This site posed a problem of mixed chemistry: exposed strands and loops where nonpolar side chains lay among charged ones, so a binder had to cover the former without stranding the latter. The target was a macroglobulin domain-containing protein from unclassified Acidobacteriota, possibly just one domain of it, and the binder was a nanobody. All structures and binding outcomes here were predicted computationally, not measured.

Target sequence: MTRRPIAWLAIPALLLTAGAAPGGARDVVEIVLYRQYFPAPATVRFMVAVQPNADNRMLRIEADSTDMFRSSEVSLSGAGEKRLHSFTYTGLPAGSYTLRAQVYSTRDLRGTATSTLTVTGTGVR

Starting nanobody: QVQLVESGGGLVQPGRSLRLSCAASGYILSLGSTAWYRQAPGKQRELVASIFRKGLLLYADSVKGRFTISRDNGKNTVYLQMNSLKPEDTAVYYCNVILNDYWGQGTQVTVSS

The predicted pose of the binder on its target:
């Protein structure tokens, strides 16, 4: 097997306090994928990068396909929150998925990121 | 074969500037997210700055306002501009492609009078 061992250095929780400009139409959140195609059933590991902001309260993650929907919610602690959030979804059946990451304040959606991925199947006879 | 090569480190006085480069071969940096890490002797490696594929930039609090991460896609290179250097910035600096586990060998930065 020629796959390198994933010597995941645990990405240390960073204390990033961004004196960032207001969030408006700017990127607030981004999804990090290392590939877009996975064989079924899939284990999908990804990260979500969040620009810290005092108004952040919740990060909602969705994996959405015609026949499968999964979601996760993480509380955000505002300007002192960590920047990188790791997620793993296991056992995903074949399908086309939209990953969606949304950062909310108490009252408003502050930003959205999307990425697509495909879980390829072997189930067609 | 993926290689990441850091350069631009050195010995400088406090208050000076350095620019680190991370040049890649065998991988297109604009298709991924790249981070600079640093590790001082006896300390854990810490994330310094990140540039994400779609352009989000994140910085550690200790470097915000002094360091700037950027990418030159034509040269397949990510940079870390380090201004107003302090002795606590002394470390080996490493370039990393996030989630793909590609790492450079590191470049030493020493800030001392």
């Amino acid at each position: 097997m020629t796959r390198r061992p994933i010597a995941w250095l645990a990405i240390p929780a960073l204390l990033l306090t961004a004196g960032a400009a207001p969030g408006g139409a700017r990127d607030v959140v981004e999804i990090v994928l290392y590939r877009q195609y996975f064989p079924a059933p899939a284990t999908v590991r990804f990260m979500v990068a969040v620009q810290p902001n005092a108004d952040n309260r919740m990060l909602r993650i969705e994996a959405d396909s015609t026949d499968m929907f999964r979601s996760s919610e993480v509380s955000l602690s505002g300007a002192g929150e960590k920047r990188l959030h790791s997620f793993t979804y296991t056992g995903l059946p074949a399908g086309s998925y939209t990953l969606r990451a949304q950062v909310y304040s108490t009252r408003d959606l502050r930003g959205t990121a999307t990425s697509t991925l495909t879980v390829t199947g072997t189930g067609v006879r | 074969q993926v290689q990441l090569v850091e350069s631009g480190g050195g010995l400088v006085q406090p208050g000076r500037s350095l620019r680190l480069s991370c040049a890649a071969s065998g991988y297109i940096l604009s298709l991924g997210s790249t981070a600079w890490y640093r590790q001082a002797p006896g300390k854990q490696r810490e994330l310094v700055a990140s540039i994400f594929r779609k352009g989000l930039l994140l910085y550690a609090d200790s470097v915000k306002g002094r360091f700037t991460i950027s990418r030159d896609n034509g040269k397949n290179t990510v940079y870390l501009q380090m201004n107003s250097l302090k002795p606590e910035d002394t470390a080996v600096y490493y370039c990393n492609v996030i989630l793909n586990d590609y790492w450079g060998q590191g470049t030493q930065v020493t800030v001392s009078s």

Numbering ran sequentially along each chain, without an antibody scheme, and every swap was in the binder. The starting design, which served as the first lead, laid CDR2 against target E30, A49 and Q51, while CDR3 reached target V32, Y34, F46 and M47. Framework D61 formed a salt bridge with target R83.

## Variant 1: position 100

The swap was N to L at position 100, in CDR3, where the asparagine only grazed target Y34. When it was introduced, the complex was predicted to be tighter. L100 packed against that tyrosine, and framework L47 gained contact with target R83. A nonpolar side chain probably suited the aromatic ring better than an amide did. This variant became the current lead.

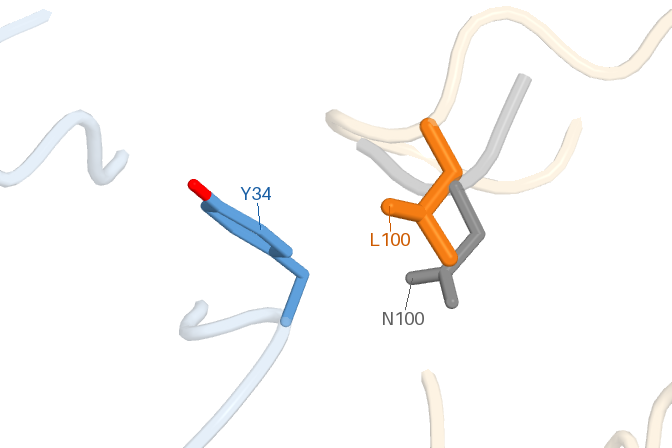
N to L at position 100 beside target Y34, with the old side chain gray, the new one orange and target residues blue. Each close-up shows one of several predicted models, with close polar atoms joined by dashes; the description keeps to bonds found in a majority of the models.

## Variant 2: position 56

In CDR2, the swap was L to K at position 56. The leucine lay against target D27, V29, E30 and A49, and its backbone hydrogen-bonded to E30. The predicted effect on binding was strongly detrimental, and no reliable pose emerged. Despite the nearby acids, this spot seemed to need nonpolar packing more than a positive charge. L56 stayed.

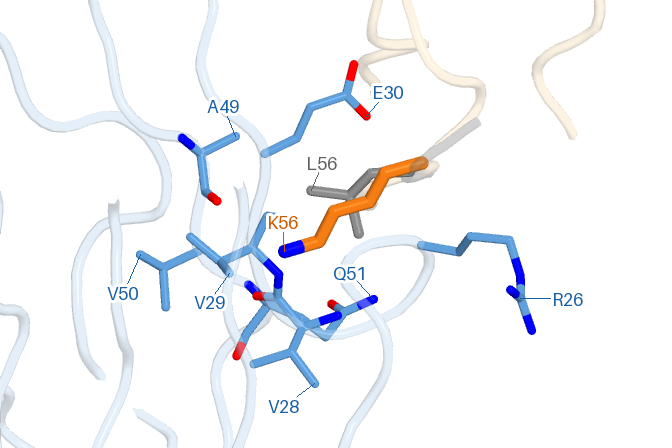
L to K at position 56, overlaid on the earlier pose near target V29, E30 and A49.

## Variant 3: position 98

Next came I to N at position 98, where the CDR3 isoleucine lightly touched target V32 and M47. The swap probably impaired binding severely, since the model could not place the binder with confidence. An amide may have been costly to bury beside these nonpolar residues. I98 was kept.

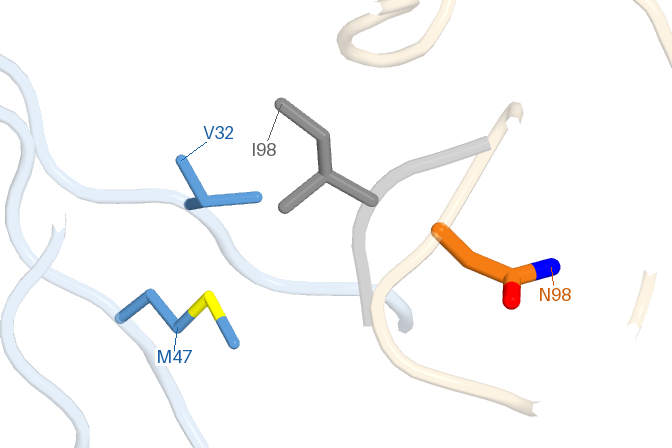
I to N at position 98, overlaid on the earlier pose near target V32 and M47.

## Variant 4: positions 33 and 56

This variant combined S to T at position 33 with L to F at position 56. The CDR1 serine brushed target V32, and the leucine packed on target D27, V29, E30 and A49. Taken together, the swaps appeared to disfavor predicted binding heavily, leaving no dependable pose. Both added bulk and could have crowded the interface, but neither could be blamed individually. Both were dropped.

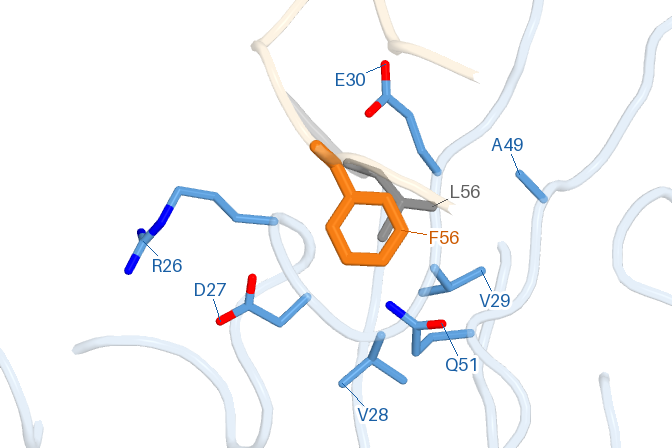
L to F at position 56, overlaid on the earlier pose near target D27, V29, E30 and A49.

## Variant 5: position 59

The swap was Y to K at position 59, a CDR2 residue that hydrogen-bonded to target R83 through its backbone. With lysine introduced, the modelled complex was weaker. The hydrogen bond survived, so the contacts did not explain the loss. The ring may have supported the binder's own structure, or the added charge may have been unwelcome near the arginine. The current lead stood.

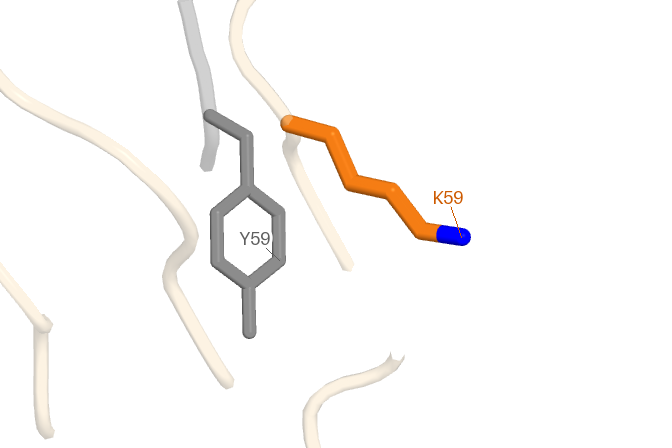
Y to K at position 59, with no target residue close enough to be drawn.

## Variant 6: position 100

Here the swap was L to P at position 100, where the leucine rested on target Y34. The computed effect on binding was about neutral. Proline also packed on the tyrosine, although binder L99 lost contact with target L33. Either nonpolar side chain seemed able to cover the ring. The current lead kept L100.

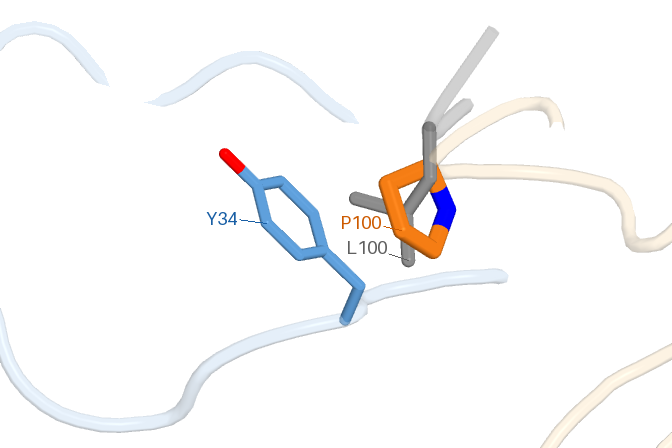
L to P at position 100 beside target Y34.

## Variant 7: position 52

In CDR2, the swap was F to G at position 52. The phenylalanine packed against target E30, V32, A49 and L84. By the prediction, removing it probably improved binding.

Glycine barely reached target E30, but contacts shifted elsewhere. Binder S33 and I98 gained backbone hydrogen bonds to target Y34, and binder L58 settled on target A49. Binder K54 lost its hydrogen bond to the backbone of target T114, and binder L99 lost packing on target L33 and M47. The ring may have acted as a wedge that kept neighboring residues from seating well. This variant became the current lead.

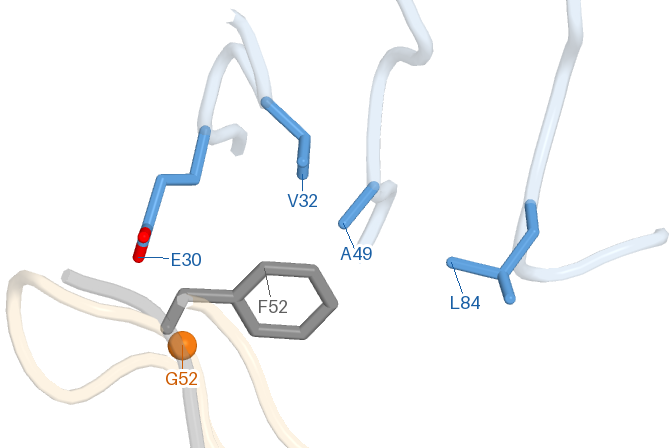
F to G at position 52 among target E30, V32, A49 and L84.

## Variant 8: position 59

The swap was Y to F at position 59, whose tyrosine made a backbone hydrogen bond to target R83. Taken on its own, it appeared binding-neutral in the model. The bond persisted, and the hydroxyl seemed dispensable. Set beside the lysine result, this suggested that the ring was the useful part. The current lead was unchanged.

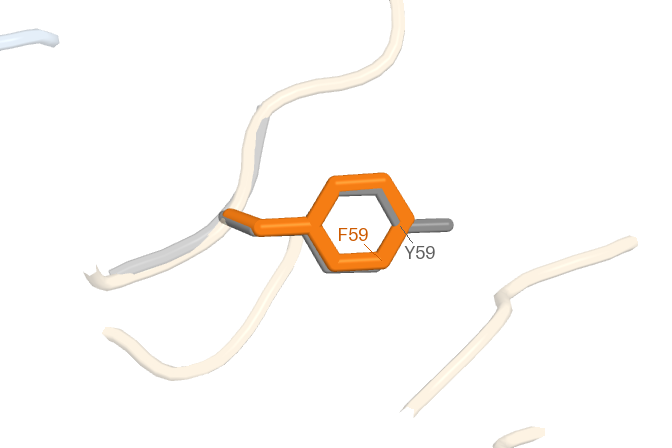
Y to F at position 59, with no target residue near enough to be shown.

## Variant 9: position 32

In CDR1, the swap was G to S at position 32, where the glycine had marginal contact with target Y34. When serine was introduced, the complex was predicted to be far weaker, and its arrangement was uncertain. There may have been no room for a side chain, or the loop may have needed backbone angles that favor glycine. G32 was retained.

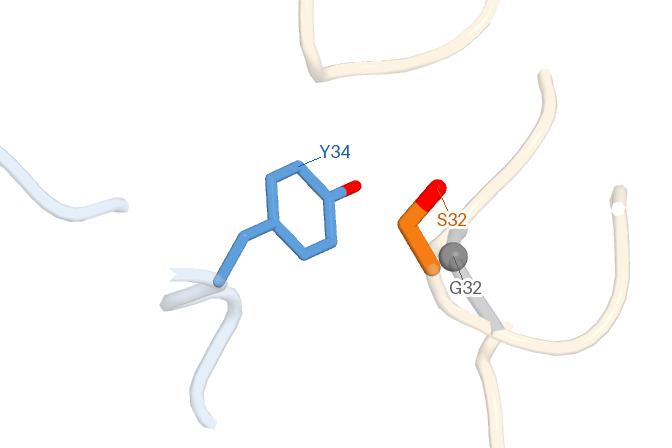
G to S at position 32, overlaid on the earlier pose near target Y34.

## Variant 10: position 27

Also in CDR1 came Y to H at position 27. The tyrosine only skimmed target Y34. The predicted effect on binding was severely detrimental, with no trustworthy pose. So light a contact did not explain this, though the larger ring may have helped shape the loop. Y27 stayed.

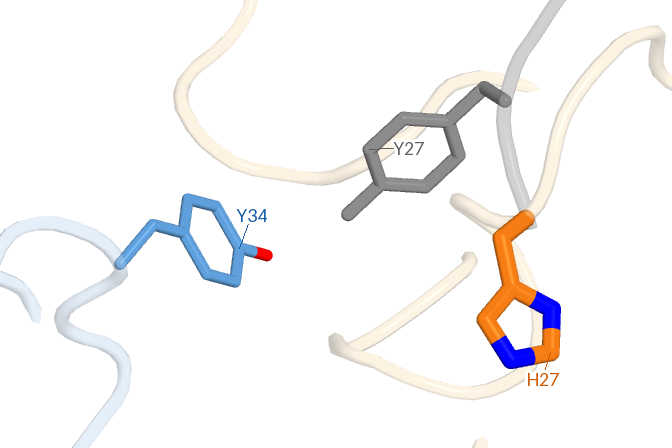
Y to H at position 27, overlaid on the earlier pose near target Y34.

## Variant 11: position 99

The swap was L to P at position 99, in CDR3. The leucine packed on target V32, Y34, R45 and F46 and made a backbone hydrogen bond to R45. Proline probably impaired binding badly, as the prediction found no convincing complex. It lacks a backbone NH, restricts the chain and has a shorter reach, any of which could have disrupted this anchor. L99 was kept.

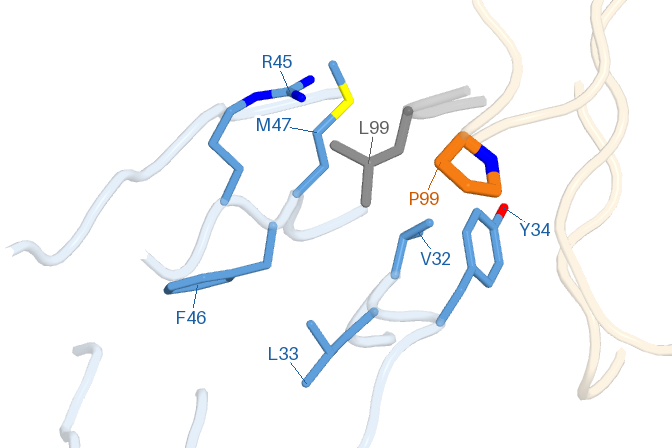
L to P at position 99, overlaid on the earlier pose near target V32, Y34, R45 and F46.

## Variant 12: positions 54 and 59

This variant paired K to Y at position 54 with Y to F at position 59, both in CDR2. The lysine packed on target E30 and bonded to it through the backbone, while the tyrosine's backbone bonded to target R83. Together, the swaps appeared to favor binding in the model.

Both new residues kept the same contacts, so these did not explain the gain. Because the swap at 59 had been neutral alone on the same lead, Y54 was the likelier source, perhaps by offering the glutamate a broader, more rigid packing surface. Both swaps passed into the current lead.

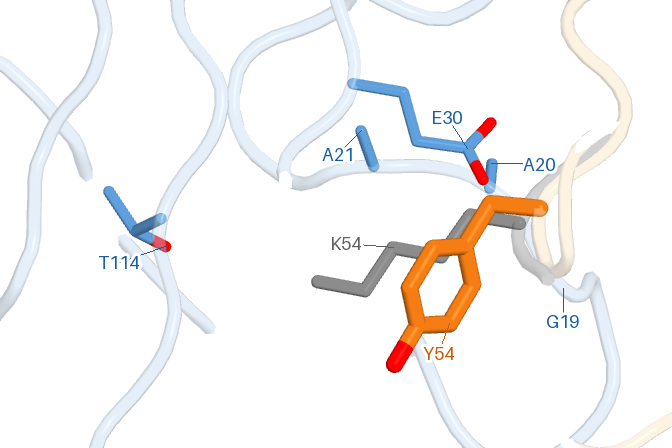
K to Y at position 54 near target A20, A21, E30 and T114.

## Variant 13: position 52

The swap was G to L at position 52, where the glycine just touched target E30. With leucine introduced, the computed complex was much weaker and had no settled pose. The space seemed best left open. The original flat ring had been accommodated, but a branched side chain may have fitted worse, particularly after the other swaps. G52 remained.

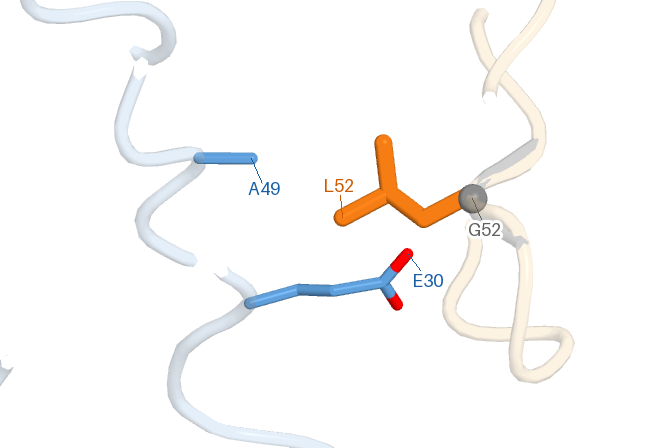
G to L at position 52, overlaid on the earlier pose near target E30 and A49.

## Variant 14: positions 32 and 98

Here G to R at position 32 came with I to L at position 98. The glycine had no consistent target contact by then, and the isoleucine packed on target V32 and L84. The predicted effect on binding was strongly detrimental, and the binder could not be reliably placed. Arginine was a plausible cause, given the serine result at 32, but the reshaped side chain at 98 could also have contributed. Neither was kept.

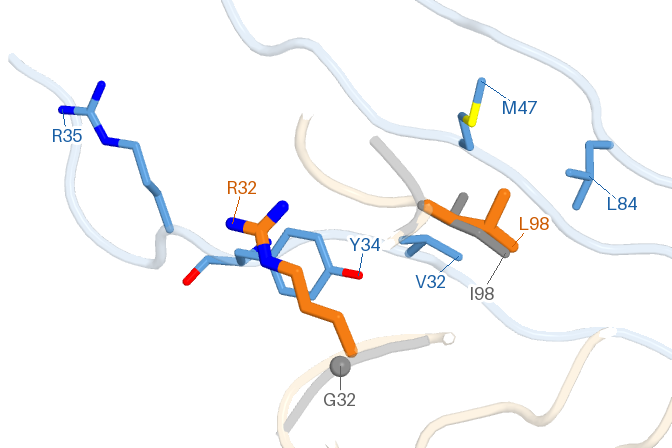
G to R at position 32 and I to L at position 98, overlaid on the earlier pose near target V32, Y34, M47 and L84.

## Variant 15: positions 54 and 56

The swaps were Y to F at position 54 and L to I at position 56. Both old residues packed on target E30 and bonded to it through their backbones, and the leucine also met target D27, V29 and A49. The pair probably impaired binding greatly, with no credible pose predicted. The missing hydroxyl or isoleucine's branching near the backbone could have been responsible, and this variant could not separate them. The current lead stood.

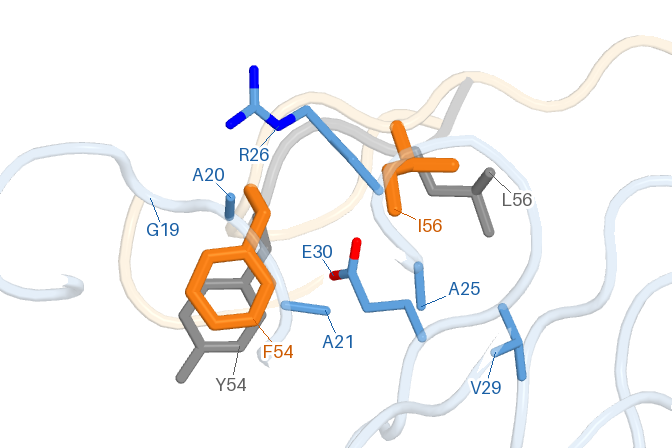
Y to F at position 54 and L to I at position 56, overlaid on the earlier pose near target A21, R26, V29 and E30.

## Variant 16: position 58

In CDR2, the swap was L to Y at position 58, where the leucine nestled against target A49, Q51 and R83. Taken on its own, it appeared to disfavor modelled binding sharply, leaving the pose unresolved. The longer, rigid ring probably did not fit between those residues. L58 stayed.

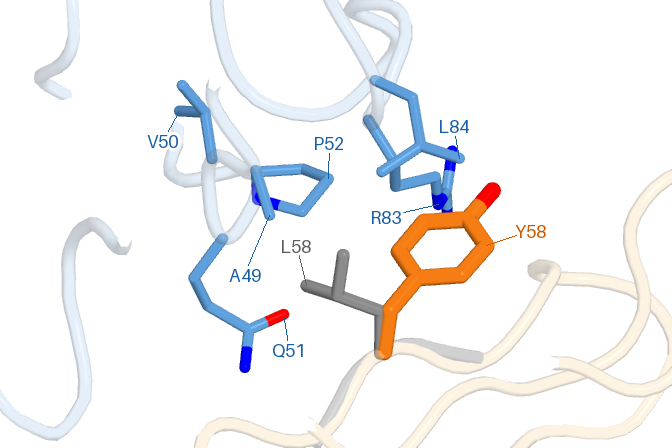
L to Y at position 58, overlaid on the earlier pose near target A49, Q51 and R83.

## Variant 17: positions 33 and 57

This variant joined S to Y at position 33 with L to G at position 57. The serine packed on target V32, and the CDR2 leucine's backbone hydrogen-bonded to target Q51. When both were introduced, the complex was predicted to be far weaker, without a dependable pose. Tyrosine may have crowded the valine, or glycine may have loosened the bonded backbone. Neither swap was isolated, and both were discarded.

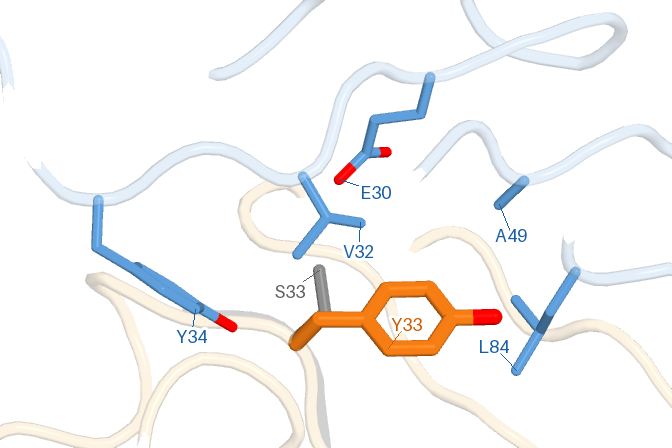
S to Y at position 33, overlaid on the earlier pose near target E30, V32 and Y34.

## What the target favored

The best design was variant 12, carrying F to G at position 52, K to Y at position 54, Y to F at position 59 and N to L at position 100. It was predicted to bind far better than the start, with a confidently modelled interface.

Final nanobody: QVQLVESGGGLVQPGRSLRLSCAASGYILSLGSTAWYRQAPGKQRELVASIGRYGLLLFADSVKGRFTISRDNGKNTVYLQMNSLKPEDTAVYYCNVILLDYWGQGTQVTVSS

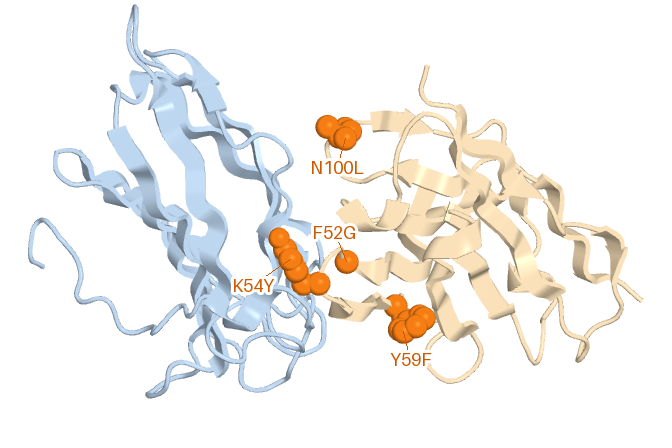
The final complex, with the target pale blue, the binder pale orange and the side chains that differ from the start as orange spheres.

In CDR2, the predictions favored leucines at 56 and 58 flanking target A49, glycine at 52, tyrosine at 54 and an aromatic ring at 59. Backbone hydrogen bonds tied binder 53, 54 and 56 to target E30, binder 57 to target Q51, and binder 59 to target R83. That arginine also met binder L47 and D61, with the like charge of binder K64 nearby, though none of the three was varied.

In CDR3, the predictions favored nonpolar side chains: isoleucine at 98 against target V32 and L84, leucine at 99 across target V32, Y34 and R45 to M47, and leucine or proline at 100 on target Y34. In CDR1, they favored keeping Y27, G32 and, less certainly, the small S33.

They argued against lysine at 56 or 59, asparagine at 98, proline at 99, histidine at 27, and added bulk at 32, 52 or 58.